Interviewer: The target is protein N-terminal glutamine amidohydrolase from Clupeocephala.

Target sequence: MYEEGISPEFTAITPPRADCVYTSCYCEENVWKLCEHIQSQGTCSLDEVYAVFISNENKSIPIWRQKSSRGSEPVIWDYHVVLLHFNPQAQSFVYDLDTTLPFPCPADVYSREAFRSDGVLKPEFRRQVRDVGVFVFV

Starting binder: QSIRIFKTGNNFIVLIQAKPFQKNYKKFLKAIKYIIEFIAALYDNDKDHYVKFAKEFFRLYFKKR

Modelled complex:
């Protein structure tokens, strides 16, 4: 159900969830297929599209609002991959084929609802937290 | 900046822009595989492997499409 202040004029860049290529527990393949669709159909520039890898030190990332959960419990992934779209109007949407949240889901809603215990990102979802951590080659 | 890594509490979030892989699905899958292997090696404290996977990702990512 989509009722928020998010504009209904924004068109999803993927097929409806039910029409997406999906294989349970193959999240990176599923995201790749989403990117393939976007590229072949030209629904947006791939400049606006990111693959998002989510994990933790214990290879046990709890994510809430998942289709395979039992009741309201989180699903524990060793890692999870979702697609993120940043549109030209600075709005961010998460496409998670395993979520019971909307598809797409506004990034702030996804962050708040999917990461309840320690995983609450900034309301903007795009703020970085600079910790002692991983060096990335650029 | 096409790659960003954030650490928040116990979580790592890696954003990888899709554009460099626009015409090469095999390259995209390989890059994603290297990132997954890089993260797995980080958790295992396997420095030789995560440096290797980061270098392979960098080589693949910054080559022309």
């Amino acid at each position: 159900m989509y009722e928020e202040g998010i504009s209904p004029e924004f068109t999803a860049i993927t097929p409806p969830r039910a029409d997406c290529v999906y294989t349970s527990c193959y999240c990176e393949e599923n995201v790749w297929k989403l990117c393939e669709h976007i590229q072949s159909q030209g629904t947006c520039s791939l400049d606006e599209v990111y693959a998002v890898f989510i994990s933790n030190e214990n290879k046990s990332i709890p994510i809430w609002r998942q289709k395979s959960s039992r009741g309201s419990e989180p699903v524990i992934w060793d890692y999870h991959v979702v697609l993120l779209h940043f549109n030209p109007q600075a709005q961010s949407f998460v496409y998670d084929l395993d979520t019971t949240l909307p598809f797409p889901c506004p990034a702030d809603v996804y962050s708040r609802e999917a990461f309840r215990s320690d995983g609450v990102l900034k309301p903007e979802f795009r703020r970085q937290v600079r910790d002692v951590g991983v060096f990335v080659f650029v | 900046q096409s790659i960003r890594i954030f650490k928040t509490g116990n979580n790592f979030i890696v954003l990888i822009q899709a554009k460099p892989f626009q015409k090469n699905y095999k390259k995209f899958l390989k890059a994603i595989k290297y990132i997954i292997e890089f993260i797995a090696a980080l958790y295992d404290n396997d420095k030789d492997h995560y440096v290797k996977f980061a270098k392979e990702f960098f080589r693949l990512y910054f080559k022309k499409r």

Designer: All structures and outcomes here come from computation, not laboratory measurement.

Interviewer: Would the binder mutations Q17Y, F28Y and D44Q be expected to raise or lower binding?

Designer: Lower it, most likely. Originally, Q17 in the second strand hydrogen-bonds to the target's D47 backbone, F28 in the second helix rests against target W32, and loop residue D44 makes no lasting contact. The variant has no reliable placement, and no single mutation can be blamed.

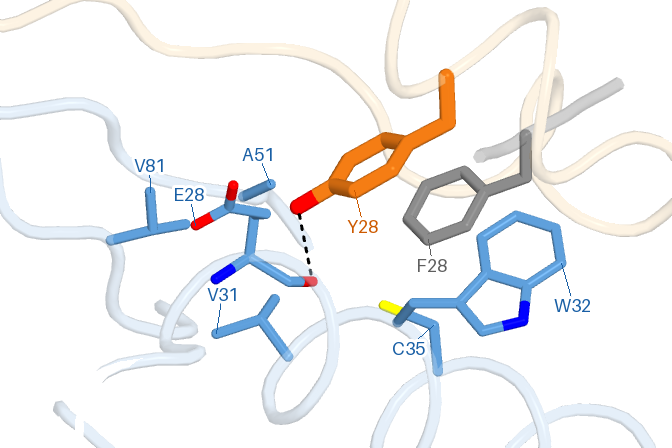
F28Y near target E28, W32 and A51, with the old side chain gray, the new one orange and target residues blue. Throughout, dashed lines are the polar contacts of just the one model drawn; the text counts only contacts that most of the models share.

Interviewer: Is predicted binding impaired by Q17P, F21Y and Y25F?

Designer: Not at all; it's enhanced, and this design becomes the parent sequence. P17 gives up the D47 hydrogen bond but keeps touching target Y50. In the second helix, F25 reaches target C35 as well as W32, a nonpolar patch that may suit a ring without a hydroxyl. Position 21, in the first helix, has no stable contact before or after. The credit is shared.

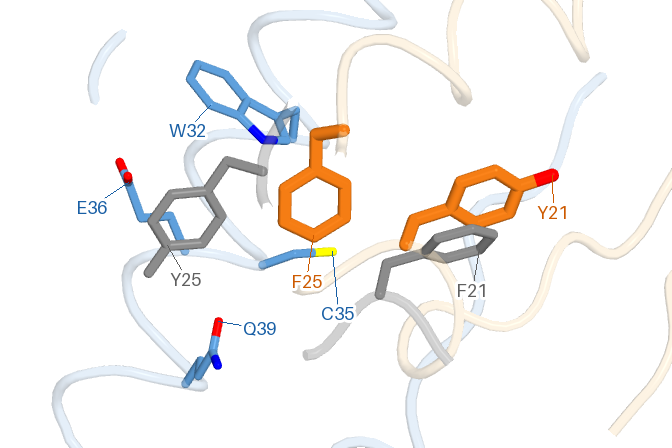
Y25F and F21Y with target W32, C35, E36 and Q39.

Interviewer: Is the N10D, L29V, I32S variant predicted to be the better binder?

Designer: No, comparable, so the parent sequence stays. Loop position 10 only grazes the target either way. In the second helix, V29 adds target E29 to its E28 contact, while the smaller S32 keeps F53 but loses E28 and Y79. Gains and losses may cancel.

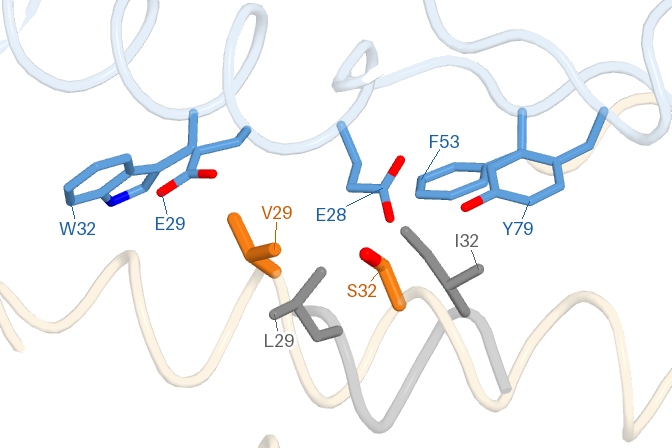
I32S and L29V with target E28, E29, F53 and Y79.

Interviewer: What's the predicted outcome of I13H?

Designer: No meaningful shift, and it isn't kept. I13, in the second strand, only brushes the target. Histidine lies against target I54, F115, V120 and L121 as the binder repositions, but burying a polar ring may cost what the contact gains.

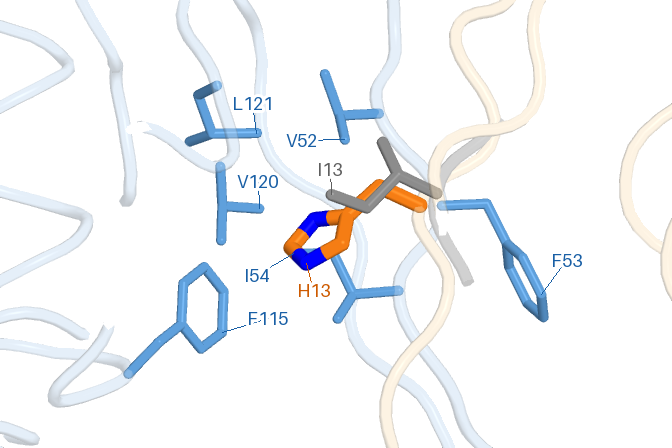
I13H among target I54, F115, V120 and L121.

Interviewer: Would Q1M with A40E be expected to raise or lower binding?

Designer: Neither, so the parent sequence stands. At the binder's N-terminus, methionine loses glutamine's hydrogen bond to the target's D47 backbone. In the second helix, E40 forms a salt bridge with target K59 where alanine had no regular contact. Exposed charge pairs often add little because water competes.

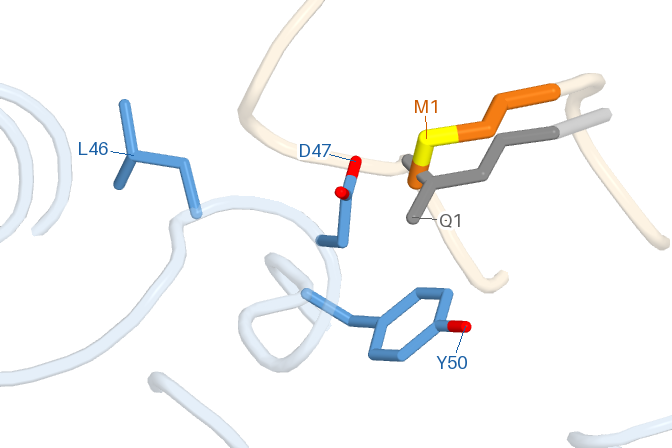
Q1M beside target L46, D47 and Y50.

Interviewer: Is predicted binding impaired by I5T and F12K?

Designer: Yes, severely, with no dependable bound arrangement. I5, in the first strand, hardly meets the target, but F12 pairs its backbone with target S55 and lies against N56. Losing two hydrophobic side chains could destabilize the strands that present this edge.

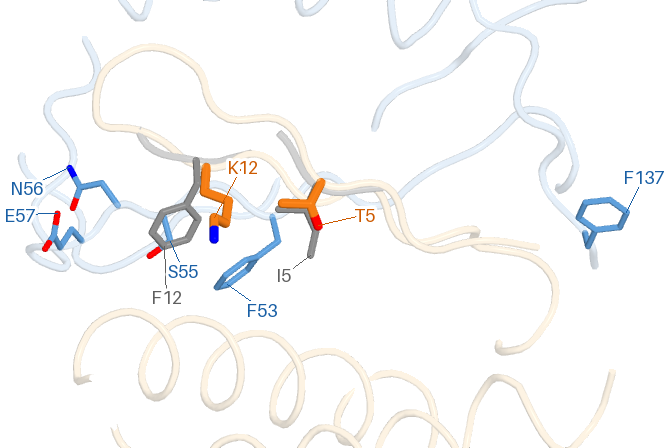
F12K and I5T with target S55, N56, E57 and F137.

Interviewer: Is the I13L, A18E, F28H variant predicted to bind better?

Designer: No, far worse, and it finds no convincing position. In the parent sequence, I13 makes glancing contacts, A18 in the first helix pairs its backbone with target V49, and F28 touches target A51. Charge beside V49 may be costly, but it isn't tested alone.

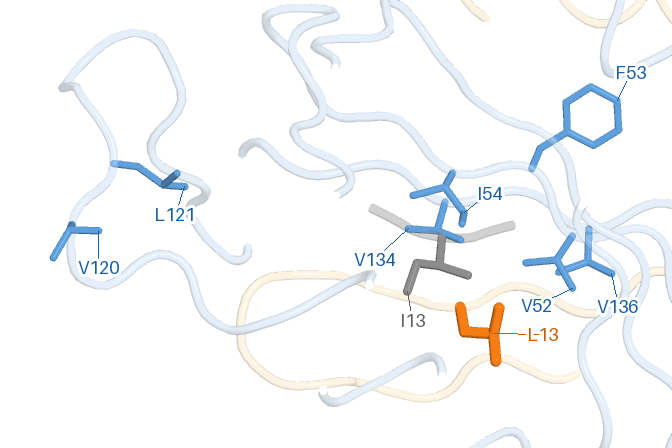
I13L near target V52, I54, V120 and L121.

Interviewer: What's the predicted outcome of L15E, L29I and Y50R?

Designer: A large reduction, leaving the placement uncertain. Beforehand, L15 in the second strand sits against target V52, L29 touches target E28, and the binder's Y50, in the third helix, skims target F135. A carboxylate against valine is one plausible cause.

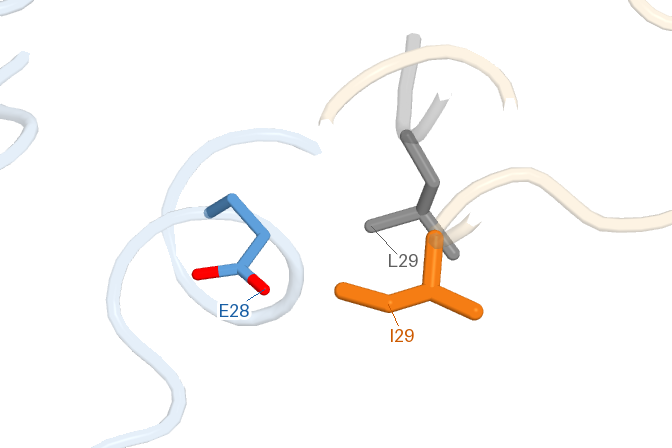
L29I beside target E28.

Interviewer: Would F38Y be expected to raise or lower binding?

Designer: Lower it sharply, with no trustworthy complex. F38, in the second helix, has no consistent target contact, so contacts don't explain this. The added hydroxyl might disturb the binder's own core.

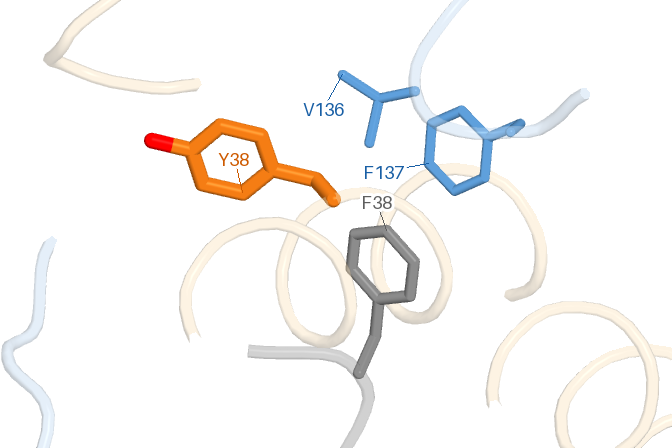
F38Y laid onto the parent's pose, with target V136 and F137.

Interviewer: Is predicted binding impaired by Q1K, L15E and A54F?

Designer: Yes, heavily, and the docking is unreliable. In the parent sequence, Q1 bonds to target D47, L15 covers target V52, and A54 in the third helix has no steady contact. L15E recurring strengthens the suspicion against it, though a bulky F54 could also strain the fold.

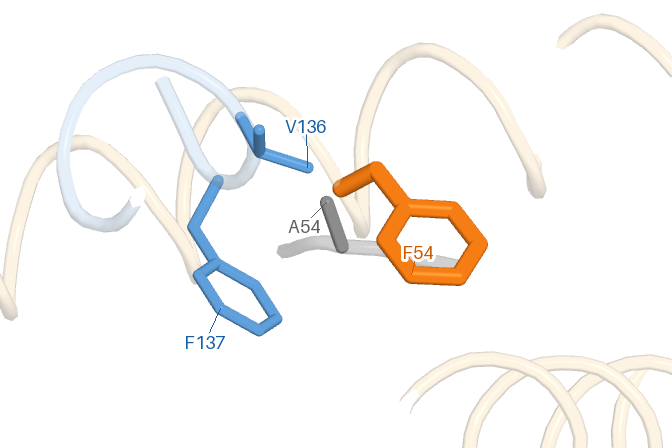
A54F laid onto the parent's pose, with target V136 and F137.

Interviewer: Is the L29N, A54V variant predicted to bind better?

Designer: No, much worse, with no settled pose. Of the two original residues, only L29 contacts the target, at E28. Asparagine and valine both favor helices less than the residues they replace, so the fold may suffer.

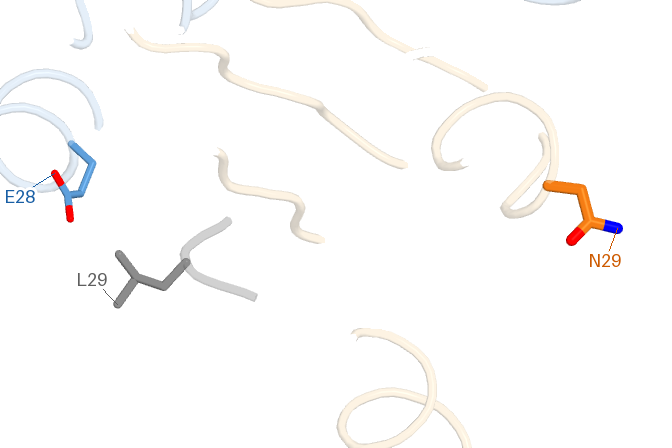
L29N laid onto the parent's pose, with target E28.

Interviewer: What's the predicted outcome of Q1M alone?

Designer: No meaningful shift, and it isn't adopted. Methionine only brushes target D47, so glutamine's hydrogen bond there appears dispensable.

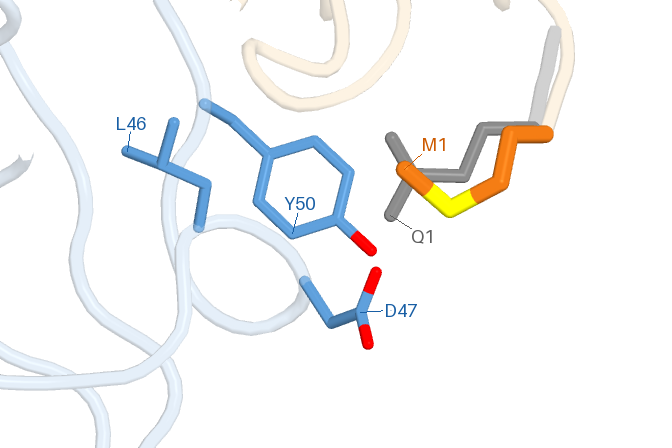
Q1M with target L46, D47 and Y50.

Interviewer: Would F28T with I39L be expected to raise or lower binding?

Designer: Raise it, most likely, and this is the new parent sequence. T28 loses phenylalanine's contact with target A51, and position 39, also in the second helix, stays uninvolved. The binder shifts, bringing its Q22 to target W32 and C35 and its F25 to target E28. Removing a bulky ring may permit that reseating, but I39L could contribute.

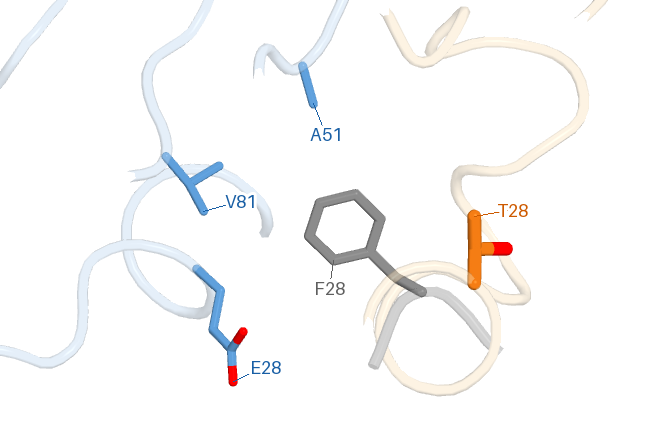
F28T near target E28, A51 and V81.

Interviewer: Is predicted binding impaired by I32L, E37I and A54M?

Designer: Yes, so they are dropped. L32 still touches target F53, and position 54 stays uninvolved. In the second helix, I37 lies against target E57 and K59 but cannot form glutamate's salt bridge with K59. That loss may matter, although the binder also moves and its Q22 leaves target C35.

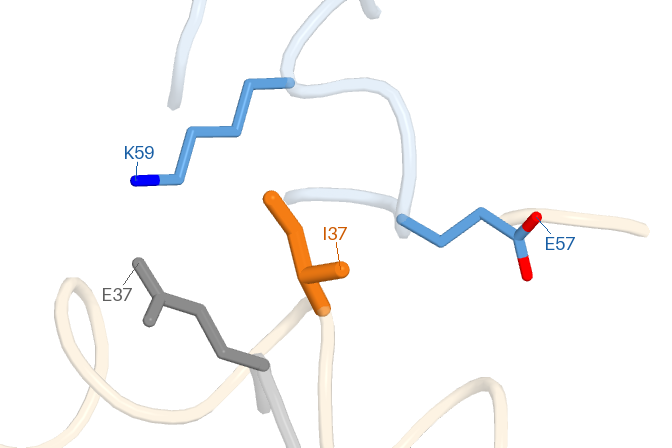
E37I beside target E57 and K59.

Interviewer: Is the I5V, F58M variant predicted to bind better?

Designer: No, about the same, so the parent sequence remains. Position 5 only skims the target, and position 58, in the third helix, has no lasting contact either way. Both stay hydrophobic, which may be enough.

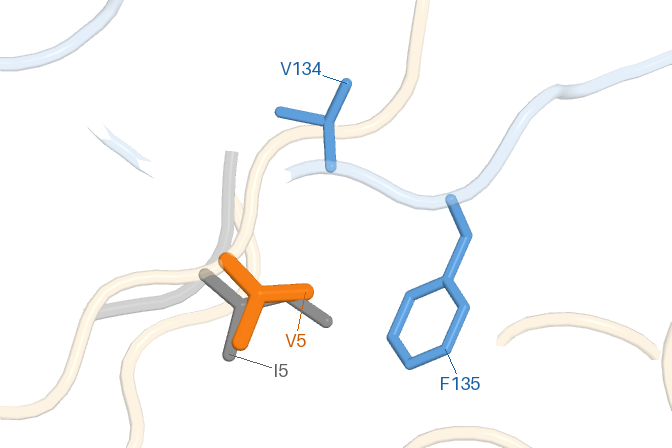
I5V near target V134 and F135.

Interviewer: What's the predicted outcome of I13L alone?

Designer: A reduction. Leucine trades isoleucine's contact with target V120 for V52, I54 and L121, while the binder shifts and its I36 leaves target F53. As with histidine, touching more residues brings no gain, perhaps because it displaces the binder.

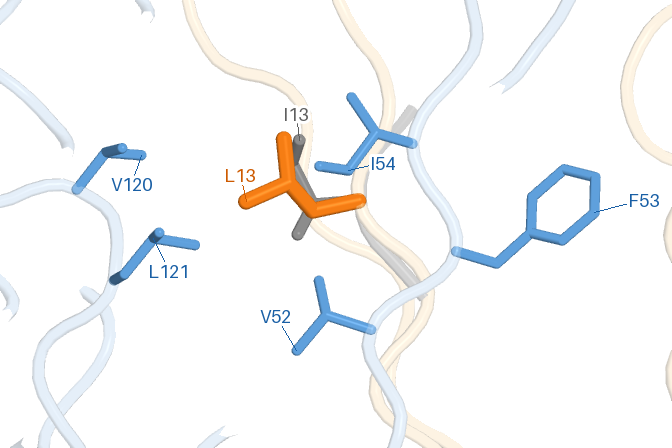
I13L among target V52, I54, V120 and L121.

Interviewer: Would F6M be expected to raise or lower binding?

Designer: Lower it, most likely. F6, in the first strand, rests on target Q128 and V136. Methionine touches F125, Q128 and V129 in a shifted pose. A flexible chain may fill this surface less well than a flat ring.

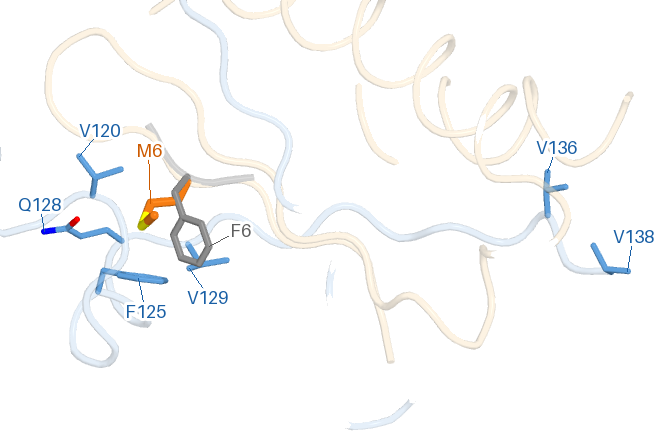
F6M with target F125, Q128, V129 and V136.

Interviewer: Is predicted binding impaired by L15Y and A18L?

Designer: No, it's preserved, though neither is kept. Y15 retains target V52, exchanges Y50 and F125 for L84, and hydrogen-bonds to the L121 backbone. L18 keeps the backbone pairing with target V49 and reaches C35 and Q39. The binder's Q22 loses W32 and C35, possibly offsetting those gains.

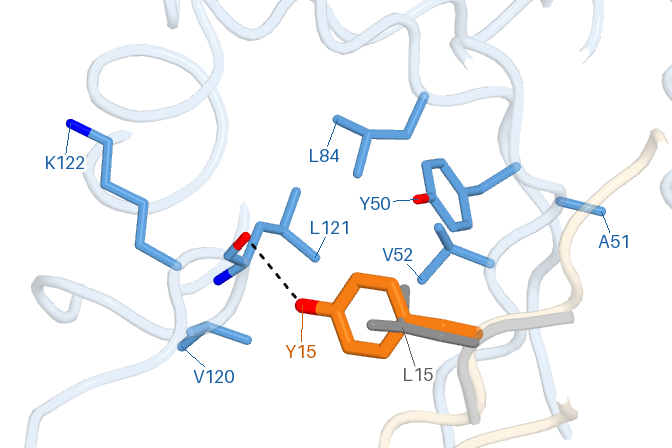
L15Y with target Y50, V52, L84 and L121.

Interviewer: Is the Q22L variant predicted to bind better?

Designer: Yes, better, and it is carried forward. In the first helix, Q22 touches target C35 and E36, and its backbone hydrogen-bonds to W32. Leucine keeps all that and adds packing against W32 and Q39, probably covering this helical face better than a polar amide. Elsewhere, the binder's K7 gains a salt bridge with target E57.

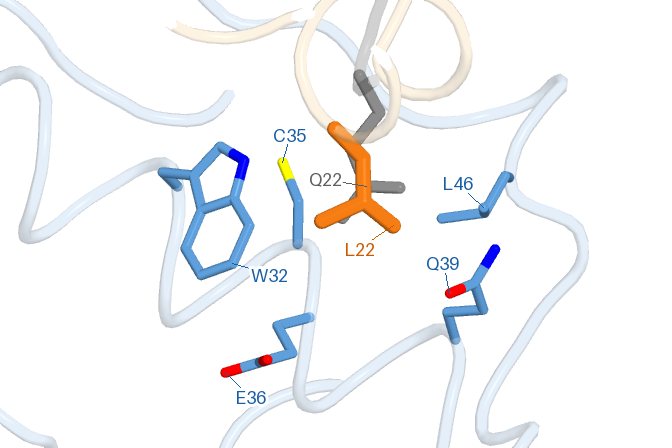
Q22L against target W32, C35, E36 and Q39.

Interviewer: Which design is best overall?

Designer: That one, combining Q17P, F21Y, Y25F, F28T, I39L and Q22L. Its modelled interface is confident, and it is predicted to bind far better than the start.

Final binder: QSIRIFKTGNNFIVLIPAKPYLKNFKKTLKAIKYIIEFLAALYDNDKDHYVKFAKEFFRLYFKKR

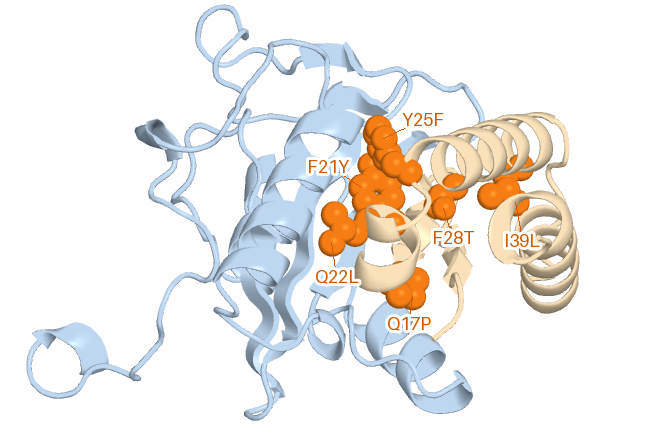
The final complex, with the target pale blue, the binder pale orange and side chains that differ from the start as orange spheres.

Interviewer: What does this target want from a binder?

Designer: The predictions favor an extended edge, with the backbones of binder residues 10, 12, 14, 16 and 18 pairing with target E57, S55, F53, A51 and V49. Along it, they favor phenylalanine at 12, isoleucine over leucine at 13 and a large uncharged residue at 15, with a ring nearby at 6.

They also favor hydrophobic cover around target W32 from the binder's L22, F25 and Y21, which in the final model also hydrogen-bonds to the target's E28 backbone. A small residue at 28 may leave room for this. Binder L29, I32 and I36 cover target F53, while K7, K19 and E37 pair with the target's oppositely charged E57, D47 and K59.

They disfavor tyrosine at 38 and, less certainly because those mutations come in groups, charge at 12, 15 or 18, asparagine at 29 and larger residues at 54. Extra contacts alone don't ensure better predicted binding, especially when the binder must shift to make them.